# Designing a minibinder against a Prochlorococcus DUF3303 protein

The target is a DUF3303 domain-containing protein from Prochlorococcus, possibly just one domain of it.

Target sequence: MAYYHVHGLIPDGISQSEGYKMFEQYIASGAPMDNFDGFELVSRFHAPETGEVFVTFKAENHLAISQHFGVWRAKFGLDWNITAVLNDDEVIQRNKQVANAVEAMG

Starting minibinder, 93 residues: NRRATRAFFLDLLGSLGLSERNAREFYRELKRKMGDELVADMYETYAAARSPAAKRQVLSHIADSLPWQLRQFIRRHGVRGGAERLARLAALR

Predicted structure:
Amino acid sequence: MAYYHVHGLIPDGISQSEGYKMFEQYIASGAPMDNFDGFELVSRFHAPETGEVFVTFKAENHLAISQHFGVWRAKFGLDWNITAVLNDDEVIQRNKQVANAVEAMG
Amino acid sequence: NRRATRAFFLDLLGSLGLSERNAREFYRELKRKMGDELVADMYETYAAARSPAAKRQVLSHIADSLPWQLRQFIRRHGVRGGAERLARLAALR
């Protein structure tokens, strides 16, 4: 699985209040879509004044990502921007691999 | 493979009304933001689907995964029905 960061936006209005009521119920149910085969939540933070959410997670494929976020889009108009990201160890290893490949060329 | 994935996305974006230039630009942005592996997975899942109904469901899931910037660009630069078609694909569940 790889790491991703989602910057999500729910438009202004009454739907934010209803969304957070549903989110409260979701958390109370044990948050079953936060961790499942192919998806692992790392962090989730909310900026309700602007209707934004920031989620870091690991996912195996796009269906797992859609399974986590899709209901919020369908019911509350959540849009999101997905960025592939690396943790510290991964970015250090990527940089070493790139440097080694450049030196091997010449 | 990368050529098949690229061809799939350029054809999809063209069917939504984007010019060849805009479709290539979108595809570069998609790969830059989501990473090559996730983008390839989208195509491979679509290609593996065995029926037209299953393929439409995969397209709906792909649409759910698009960054909002790419959606706004499709809406602004897509021709007749592009944004509506993308919304219909997302709603095919």
């Amino acid at each position: 699985m790889a790491y991703y960061h989602v910057h999500g936006l729910i438009p202004d209005g009454i739907s934010q209040s209803e969304g957070y009521k549903m989110f409260e119920q979701y958390i109370a149910s044990g948050a079953p879509m936060d961790n499942f085969d192919g998806f692992e939540l790392v962090s989730r933070f909310h900026a309700p004044e602007t209707g934004e959410v920031f989620v870091t997670f690991k996912a195996e494929n796009h269906l797992a990502i859609s399974q986590h976020f899709g209901v919020w889009r369908a019911k509350f108009g959540l849009d999101w921007n997905i960025t592939a990201v690396l943790n510290d160890d991964e970015v250090i290893q990527r940089n070493k691999q790139v440097a080694n490949a450049v030196e091997a060329m010449g | 493979n990368r050529r098949a994935t690229r061809a799939f996305f350029l054809d999809l974006l063209g069917s939504l009304g984007l010019s060849e230039r805009n479709a290539r630009e979108f595809y570069r942005e998609l790969k830059r933001k989501m990473g090559d592996e996730l983008v390839a997975d989208m195509y491979e899942t679509y290609a593996a689907a065995r029926s037209p109904a299953a393929k439409r469901q995969v397209l709906s899931h792909i649409a759910d995964s698009l960054p909002w910037q790419l959606r706004q660009f499709i809406r602004r630069h897509g021709v007749r029905g592009g944004a509506e078609r993308l919304a219909r694909l997302a709603a095919l569940r």

The target's site combines a helical surface (His62, Leu63, Ile65, Ser66 and Arg73), the loop residue Asn61, and strand residues including Tyr4, His7 and Asp79 through Ala84. The binder meets it with helices 2, 3 and 4.

The structures here are computed, so every effect on binding is a prediction, not a measurement. Each variant makes substitutions in the best binder so far, the incumbent, and is compared with it.

## p.Asp41Asn + p.Asp64Arg

The pair p.Asp41Asn + p.Asp64Arg is expected to reduce affinity sharply. In the starting binder, Asp41 hydrogen-bonds to target His62, and Asp64 forms a salt bridge with target Arg73. The variant cannot be placed reliably. Repulsion between the arginines is plausible, but neither substitution is tested alone.

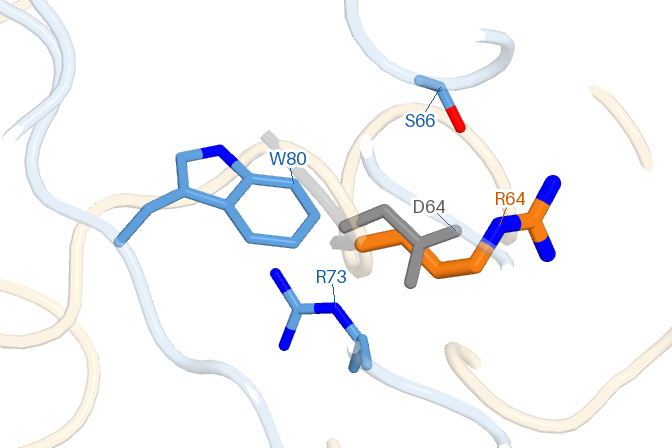
Binder p.Asp64Arg, overlaid on the earlier pose, with the old side chain gray, the new one orange, and target Ser66, Arg73 and Trp80 blue. Dashes in these pictures mark polar contacts in a single prediction; only those that persist from model to model count as bonds in the text.

## p.Leu30Met + p.Asp64Asn

With p.Leu30Met + p.Asp64Asn, predicted affinity is much higher, and this becomes the incumbent. Binder Asn64 gives up the salt bridge but still rests against target Arg73 and Trp80. Binder Leu38 gains contact with target Ile82, and binder Ser65 a hydrogen bond to target His62. Position 30 makes no lasting target contact, though an indirect contribution remains possible.

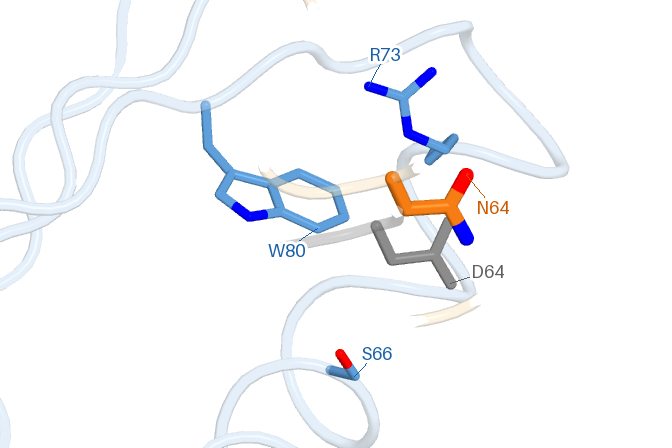
Binder p.Asp64Asn with target Ser66, Arg73 and Trp80.

## p.Asp11Arg + p.His77Tyr

The variant p.Asp11Arg + p.His77Tyr ranks far lower. Neither position steadily touches the target, before or after. Among other shifts, binder Ser65 loses its hydrogen bonds to target His62 and Trp80, but the contacts offer no direct explanation.

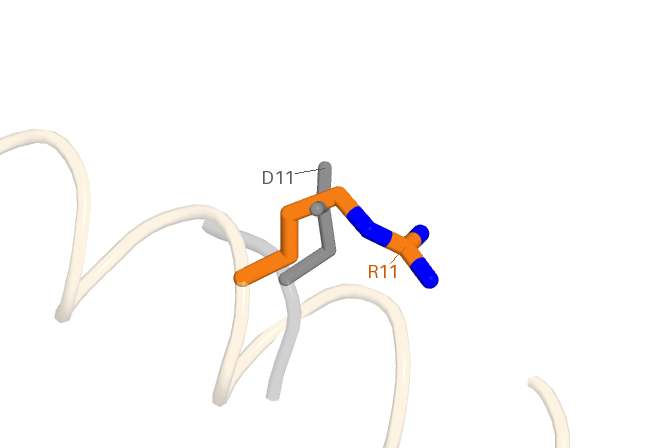
Binder p.Asp11Arg, with no target residue near enough to draw.

## p.Met34Phe + p.Asn64Lys

Combining p.Met34Phe + p.Asn64Lys is predicted to impair binding severely, and no dependable complex emerges. Binder Met34 only grazes target Tyr4, Ile82 and Ala84, yet a rigid ring may not fit there. Alternatively, binder Lys64 may repel target Arg73, which the neutral asparagine lies against.

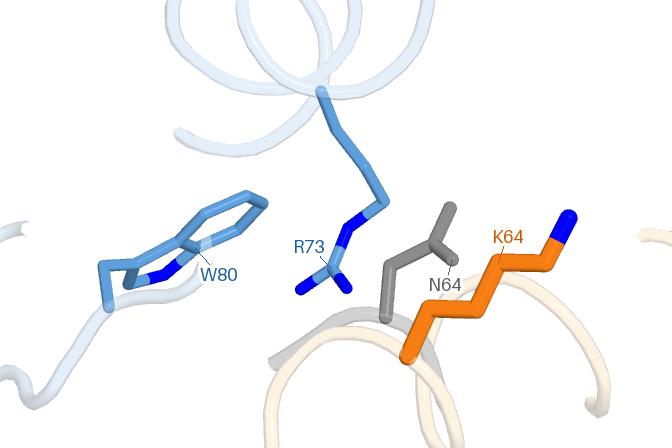
Binder p.Asn64Lys with target Arg73 and Trp80.

## p.Asn64Glu + p.Pro67Tyr

The pair p.Asn64Glu + p.Pro67Tyr comes out ahead in the prediction and is carried forward. Binder Glu64 trades a backbone hydrogen bond for a salt bridge with target Arg73, while Tyr67 packs against that arginine, which proline hardly reaches. Charge pairing and added aromatic surface could both help.

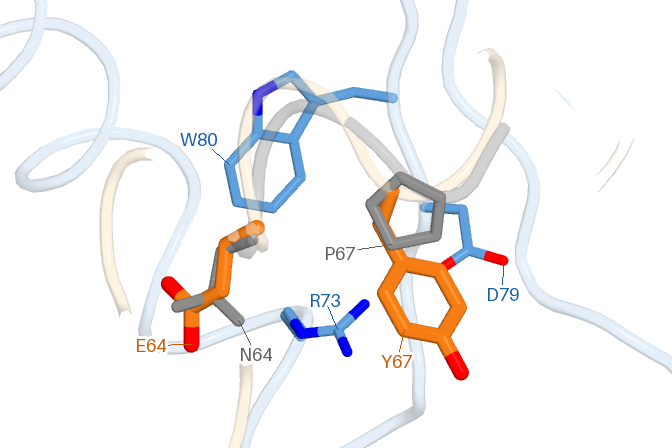
Binder p.Asn64Glu + p.Pro67Tyr with target Arg73, Asp79 and Trp80.

## p.Thr45His + p.Ser65Val

Predicted affinity is far lower for p.Thr45His + p.Ser65Val. Binder His45 adds a hydrogen bond to target His62, and binder Val65 settles against target Trp80 and Ile82. However, binder Leu38 loses target Asn61 and Ile82. The larger side chains may displace existing packing, so new contacts need not mean a better interface.

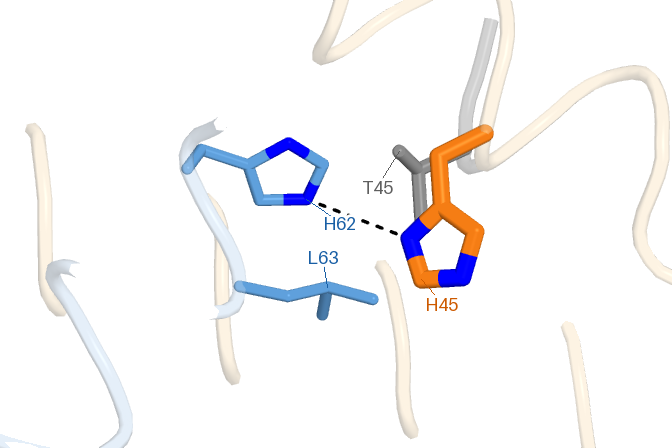
Binder p.Thr45His with target His62 and Leu63.

## p.Lys33Arg + p.Asp41Glu

The variant p.Lys33Arg + p.Asp41Glu ranks lower. Both substitutions preserve charge and hydrogen bonding: binder Arg33 to target Thr83 and Ala84, and binder Glu41 to target His62. Arginine lacks lysine's contact with target Asn81, but either larger side chain could be the poorer fit.

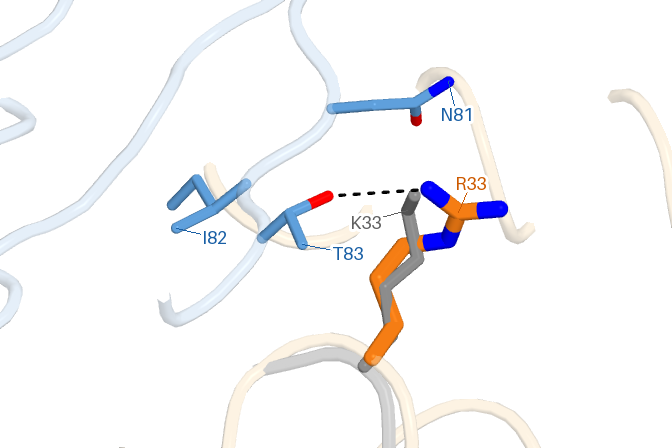
Binder p.Lys33Arg with target Asn81, Ile82 and Thr83.

## p.Lys33Ser

On its own, p.Lys33Ser is expected to reduce affinity. The backbone hydrogen bond with target Ala84 survives, but the hydrogen bond to target Thr83 and the packing along target Asn81 to Thr83 disappear. Serine is probably too short to lie along this strand as lysine does.

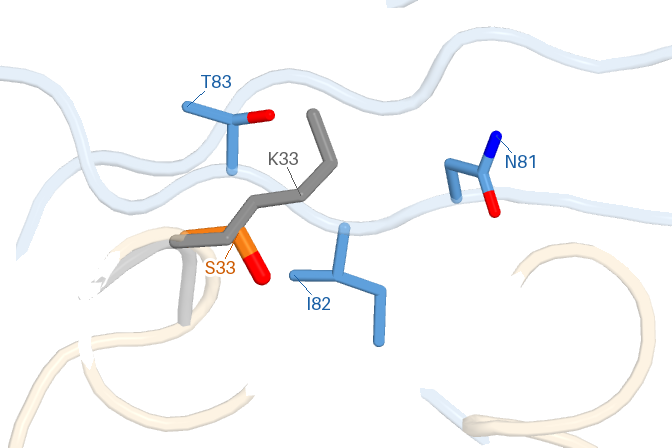
Binder p.Lys33Ser with target Asn81, Ile82 and Thr83.

## p.Leu38Lys + p.Arg71Ile

The pair p.Leu38Lys + p.Arg71Ile comes out far behind in the prediction, without a trustworthy binding arrangement. Binder Leu38 sits among target Tyr4, Asn61, His62, Ile65 and Ile82, a largely nonpolar patch where burying a charge should be costly. Isoleucine also cannot reproduce binder Arg71's salt bridge with target Asp79.

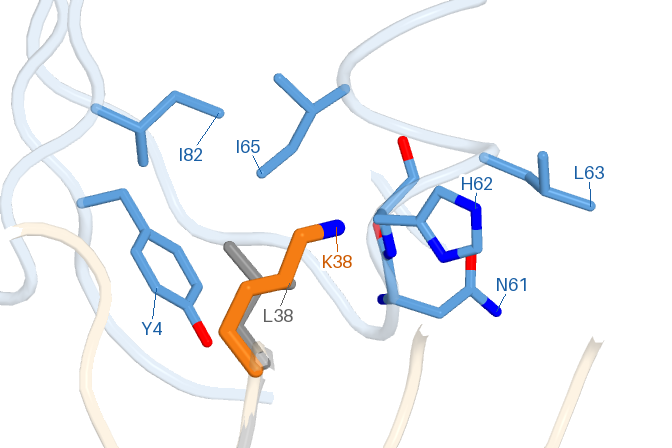
Binder p.Leu38Lys, overlaid on the earlier pose, with target Tyr4, Asn61, His62, Leu63, Ile65 and Ile82.

## p.Leu38Asn

The substitution p.Leu38Asn is predicted to impair binding greatly. Again the binder has no reliable placement, now from changing this leucine alone. Asparagine is similarly shaped but polar, suggesting that the patch around target Tyr4, Ile65 and Ile82 needs a hydrophobic partner.

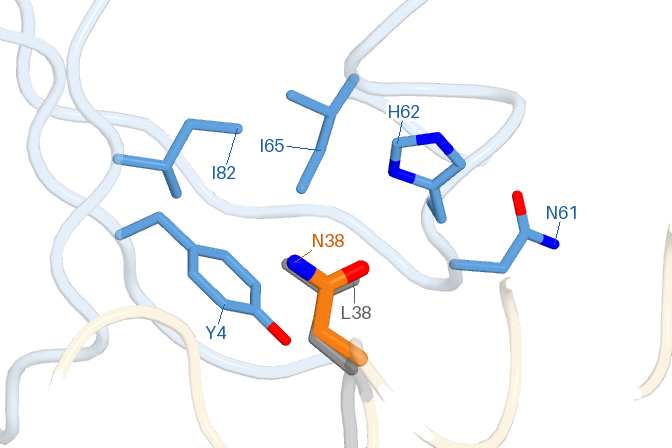
Binder p.Leu38Asn with target Tyr4, Asn61, His62, Ile65 and Ile82.

## p.Arg80Pro

The substitution p.Arg80Pro is expected to enhance affinity and joins the incumbent. Neither residue at this loop position steadily contacts the target. Binder Ser65 regains hydrogen bonds to target His62 and Trp80, while some other contacts lapse. Proline restricts the backbone and may act indirectly by shaping the loop.

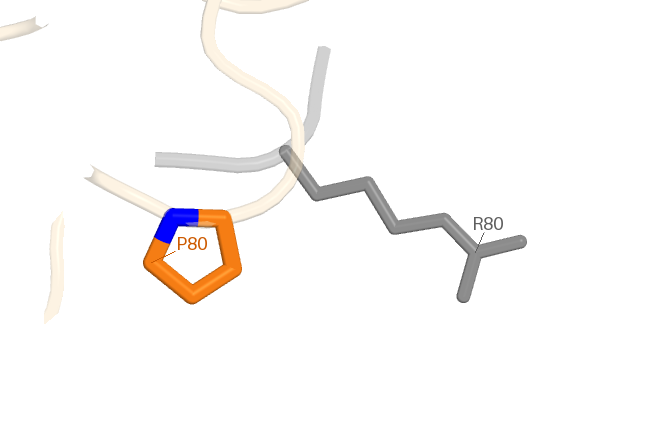
Binder p.Arg80Pro, with the old binder overlaid on the new pose and no target residue near enough to draw.

## p.Asp41Glu + p.Gln72Leu

For p.Asp41Glu + p.Gln72Leu, predicted affinity is lower. Binder Glu41 stays against target Asn61 but loses aspartate's hydrogen bond to the target His62 backbone. Binder Leu72 cannot make glutamine's hydrogen bond to target Asn81. Either loss could account for the decline.

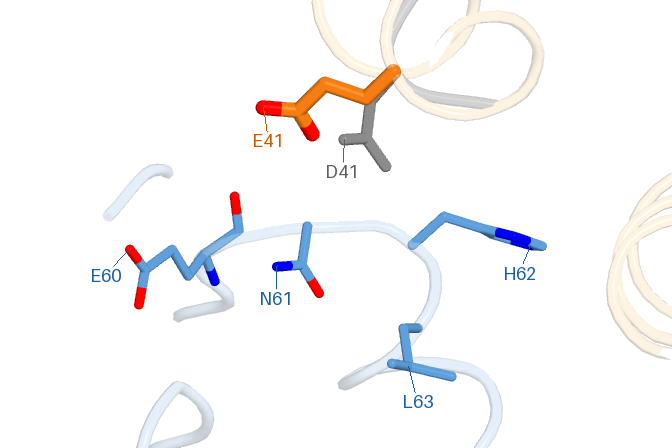
Binder p.Asp41Glu with target Glu60, Asn61, His62 and Leu63.

## p.Glu64Ile + p.Arg93Lys

The variant p.Glu64Ile + p.Arg93Lys comes out behind in the prediction. Binder Ile64 packs against target Arg73 and Trp80 like the glutamate, which has no salt bridge in this incumbent. Binder Lys93 keeps arginine's salt bridge with target Asp79 but loses contact with target Arg73. This pair alone cannot apportion the cost.

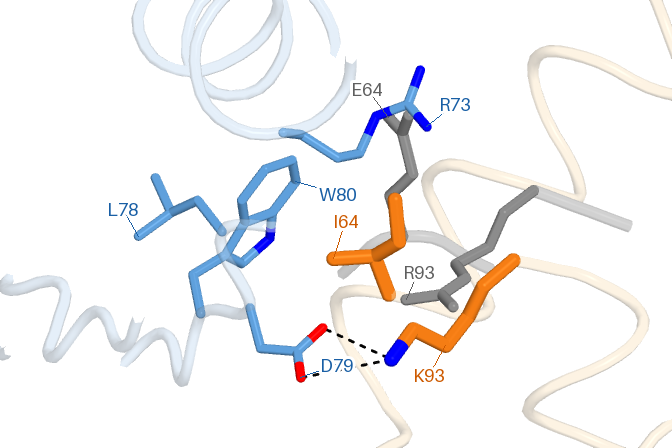
Binder p.Glu64Ile + p.Arg93Lys with target Arg73, Leu78, Asp79 and Trp80.

## p.Arg93Lys

Alone, p.Arg93Lys ranks far lower. The salt bridge with target Asp79 persists, but packing against target Arg73 goes, as does binder Leu38's contact with target Ile82. Arginines can stack despite their like charges, which may matter here. The milder loss in the preceding pair suggests that binder Ile64 partly compensates.

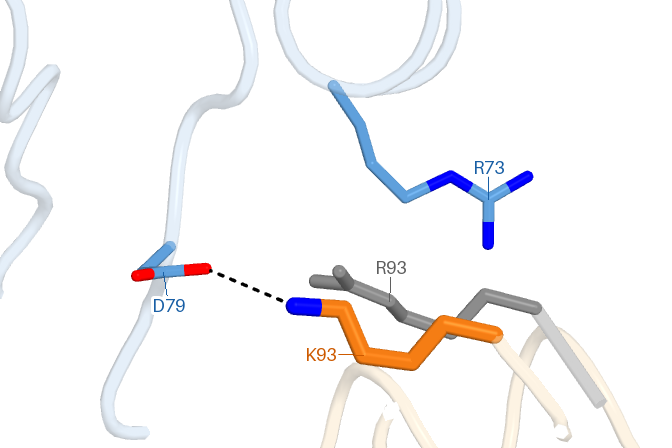
Binder p.Arg93Lys with target Arg73 and Asp79.

## p.Ser65Asp + p.Trp68Tyr

Together, p.Ser65Asp + p.Trp68Tyr are predicted to impair binding. Binder Asp65 keeps the hydrogen bond to target Trp80 but loses the one to target His62. Binder Tyr68 retains much of tryptophan's packing but misses target His7 and Gly8. The smaller ring may cover the strands less well, though its effect is not isolated.

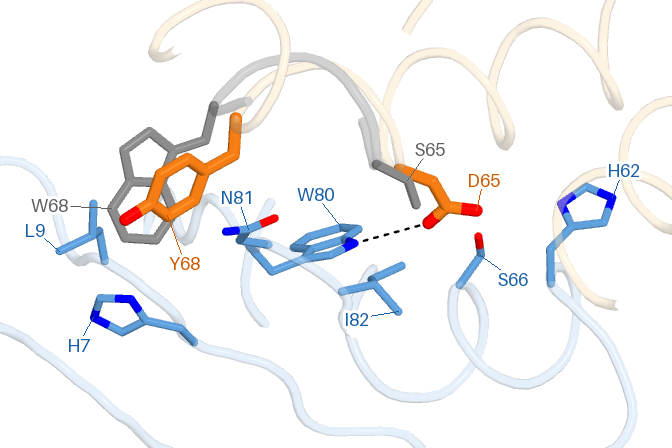
Binder p.Ser65Asp + p.Trp68Tyr with target His7, Leu9, His62, Ser66, Trp80, Asn81 and Ile82.

## p.Arg93Ala

With p.Arg93Ala, predicted affinity is lower. Alanine forfeits the salt bridge with target Asp79 and only brushes target Arg73. Yet it costs less than lysine, which keeps the bridge. Positive charge alone therefore seems not to be arginine's advantage, and the contacts leave this ordering unexplained.

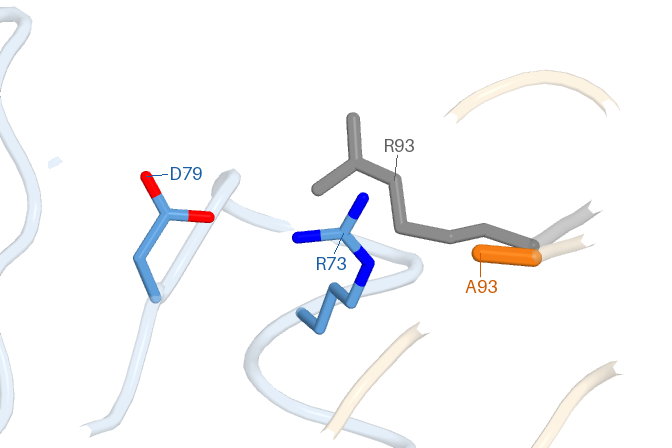
Binder p.Arg93Ala with target Arg73 and Asp79.

## p.Met42His

The substitution p.Met42His is expected to reduce affinity markedly. Both side chains touch target His62, but that residue's other partners change: binder Asp41, Thr45 and His61 gain interactions with it, while binder Ser65 loses them. Flexible, nonpolar methionine may suit this spot better than a polar ring.

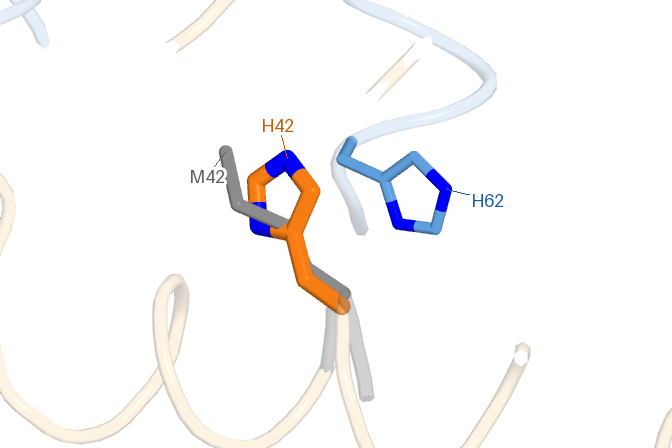
Binder p.Met42His with target His62.

## p.Met42Tyr + p.Ile62Arg

The pair p.Met42Tyr + p.Ile62Arg ranks far lower and yields no credible complex. In the incumbent, Met42 rests against target His62, which binder Ile62 scarcely reaches. A bulky ring or a new charge could disturb the interface or the packing of the binder's own helices.

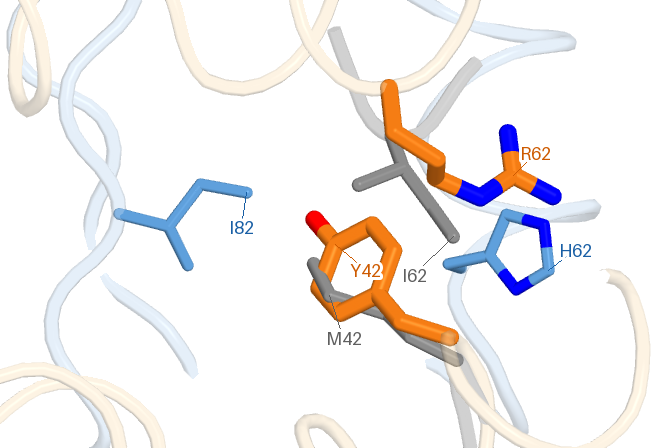
Binder p.Met42Tyr + p.Ile62Arg with target His62 and Ile82.

## p.His61Asn

The substitution p.His61Asn leaves predicted affinity essentially unchanged, and the incumbent stays. Binder Asn61 meets target Ser66 as histidine does, suggesting that the ring is dispensable here.

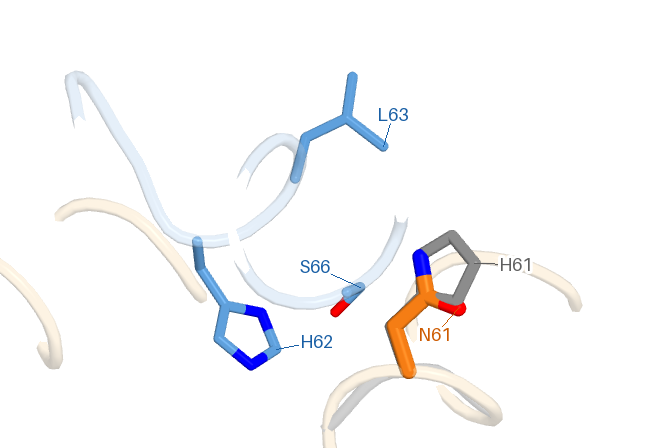
Binder p.His61Asn with target His62, Leu63 and Ser66.

## The resulting design

The best design carries p.Leu30Met + p.Asp64Glu + p.Pro67Tyr + p.Arg80Pro. It ranks far higher than the start, and its interface is modelled with confidence.

Final sequence: NRRATRAFFLDLLGSLGLSERNAREFYREMKRKMGDELVADMYETYAAARSPAAKRQVLSHIAESLYWQLRQFIRRHGVPGGAERLARLAALR

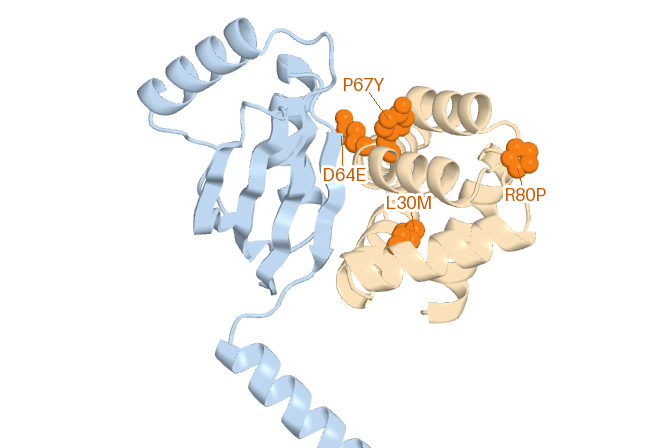
The final complex, with the target pale blue, the binder pale orange, and side chains that differ from the start as orange spheres.

## What this target wants from a binder

The predictions favor nonpolar packing at the center: binder Leu38 against target Tyr4, Ile65 and Ile82, and binder Met42 against target His62. Along the strands, they favor the binder's long Lys33 beside target Thr83 and, on evidence from a paired substitution only, its broad Trp68 ring.

Around target Arg73, Asp79 and Trp80, the preferred binder combination is Glu64, Tyr67 and Arg93. Binder Asp41, Ser65 and Gln72 supply hydrogen bonds that appear worth keeping, though none is tested alone. Away from the interface, proline is favored over arginine at binder position 80.

In the binder, the predictions argue against polar residues at 38, polar rings at 42, a short serine at 33, lysine or alanine at 93 and, less certainly, positive charge at 64.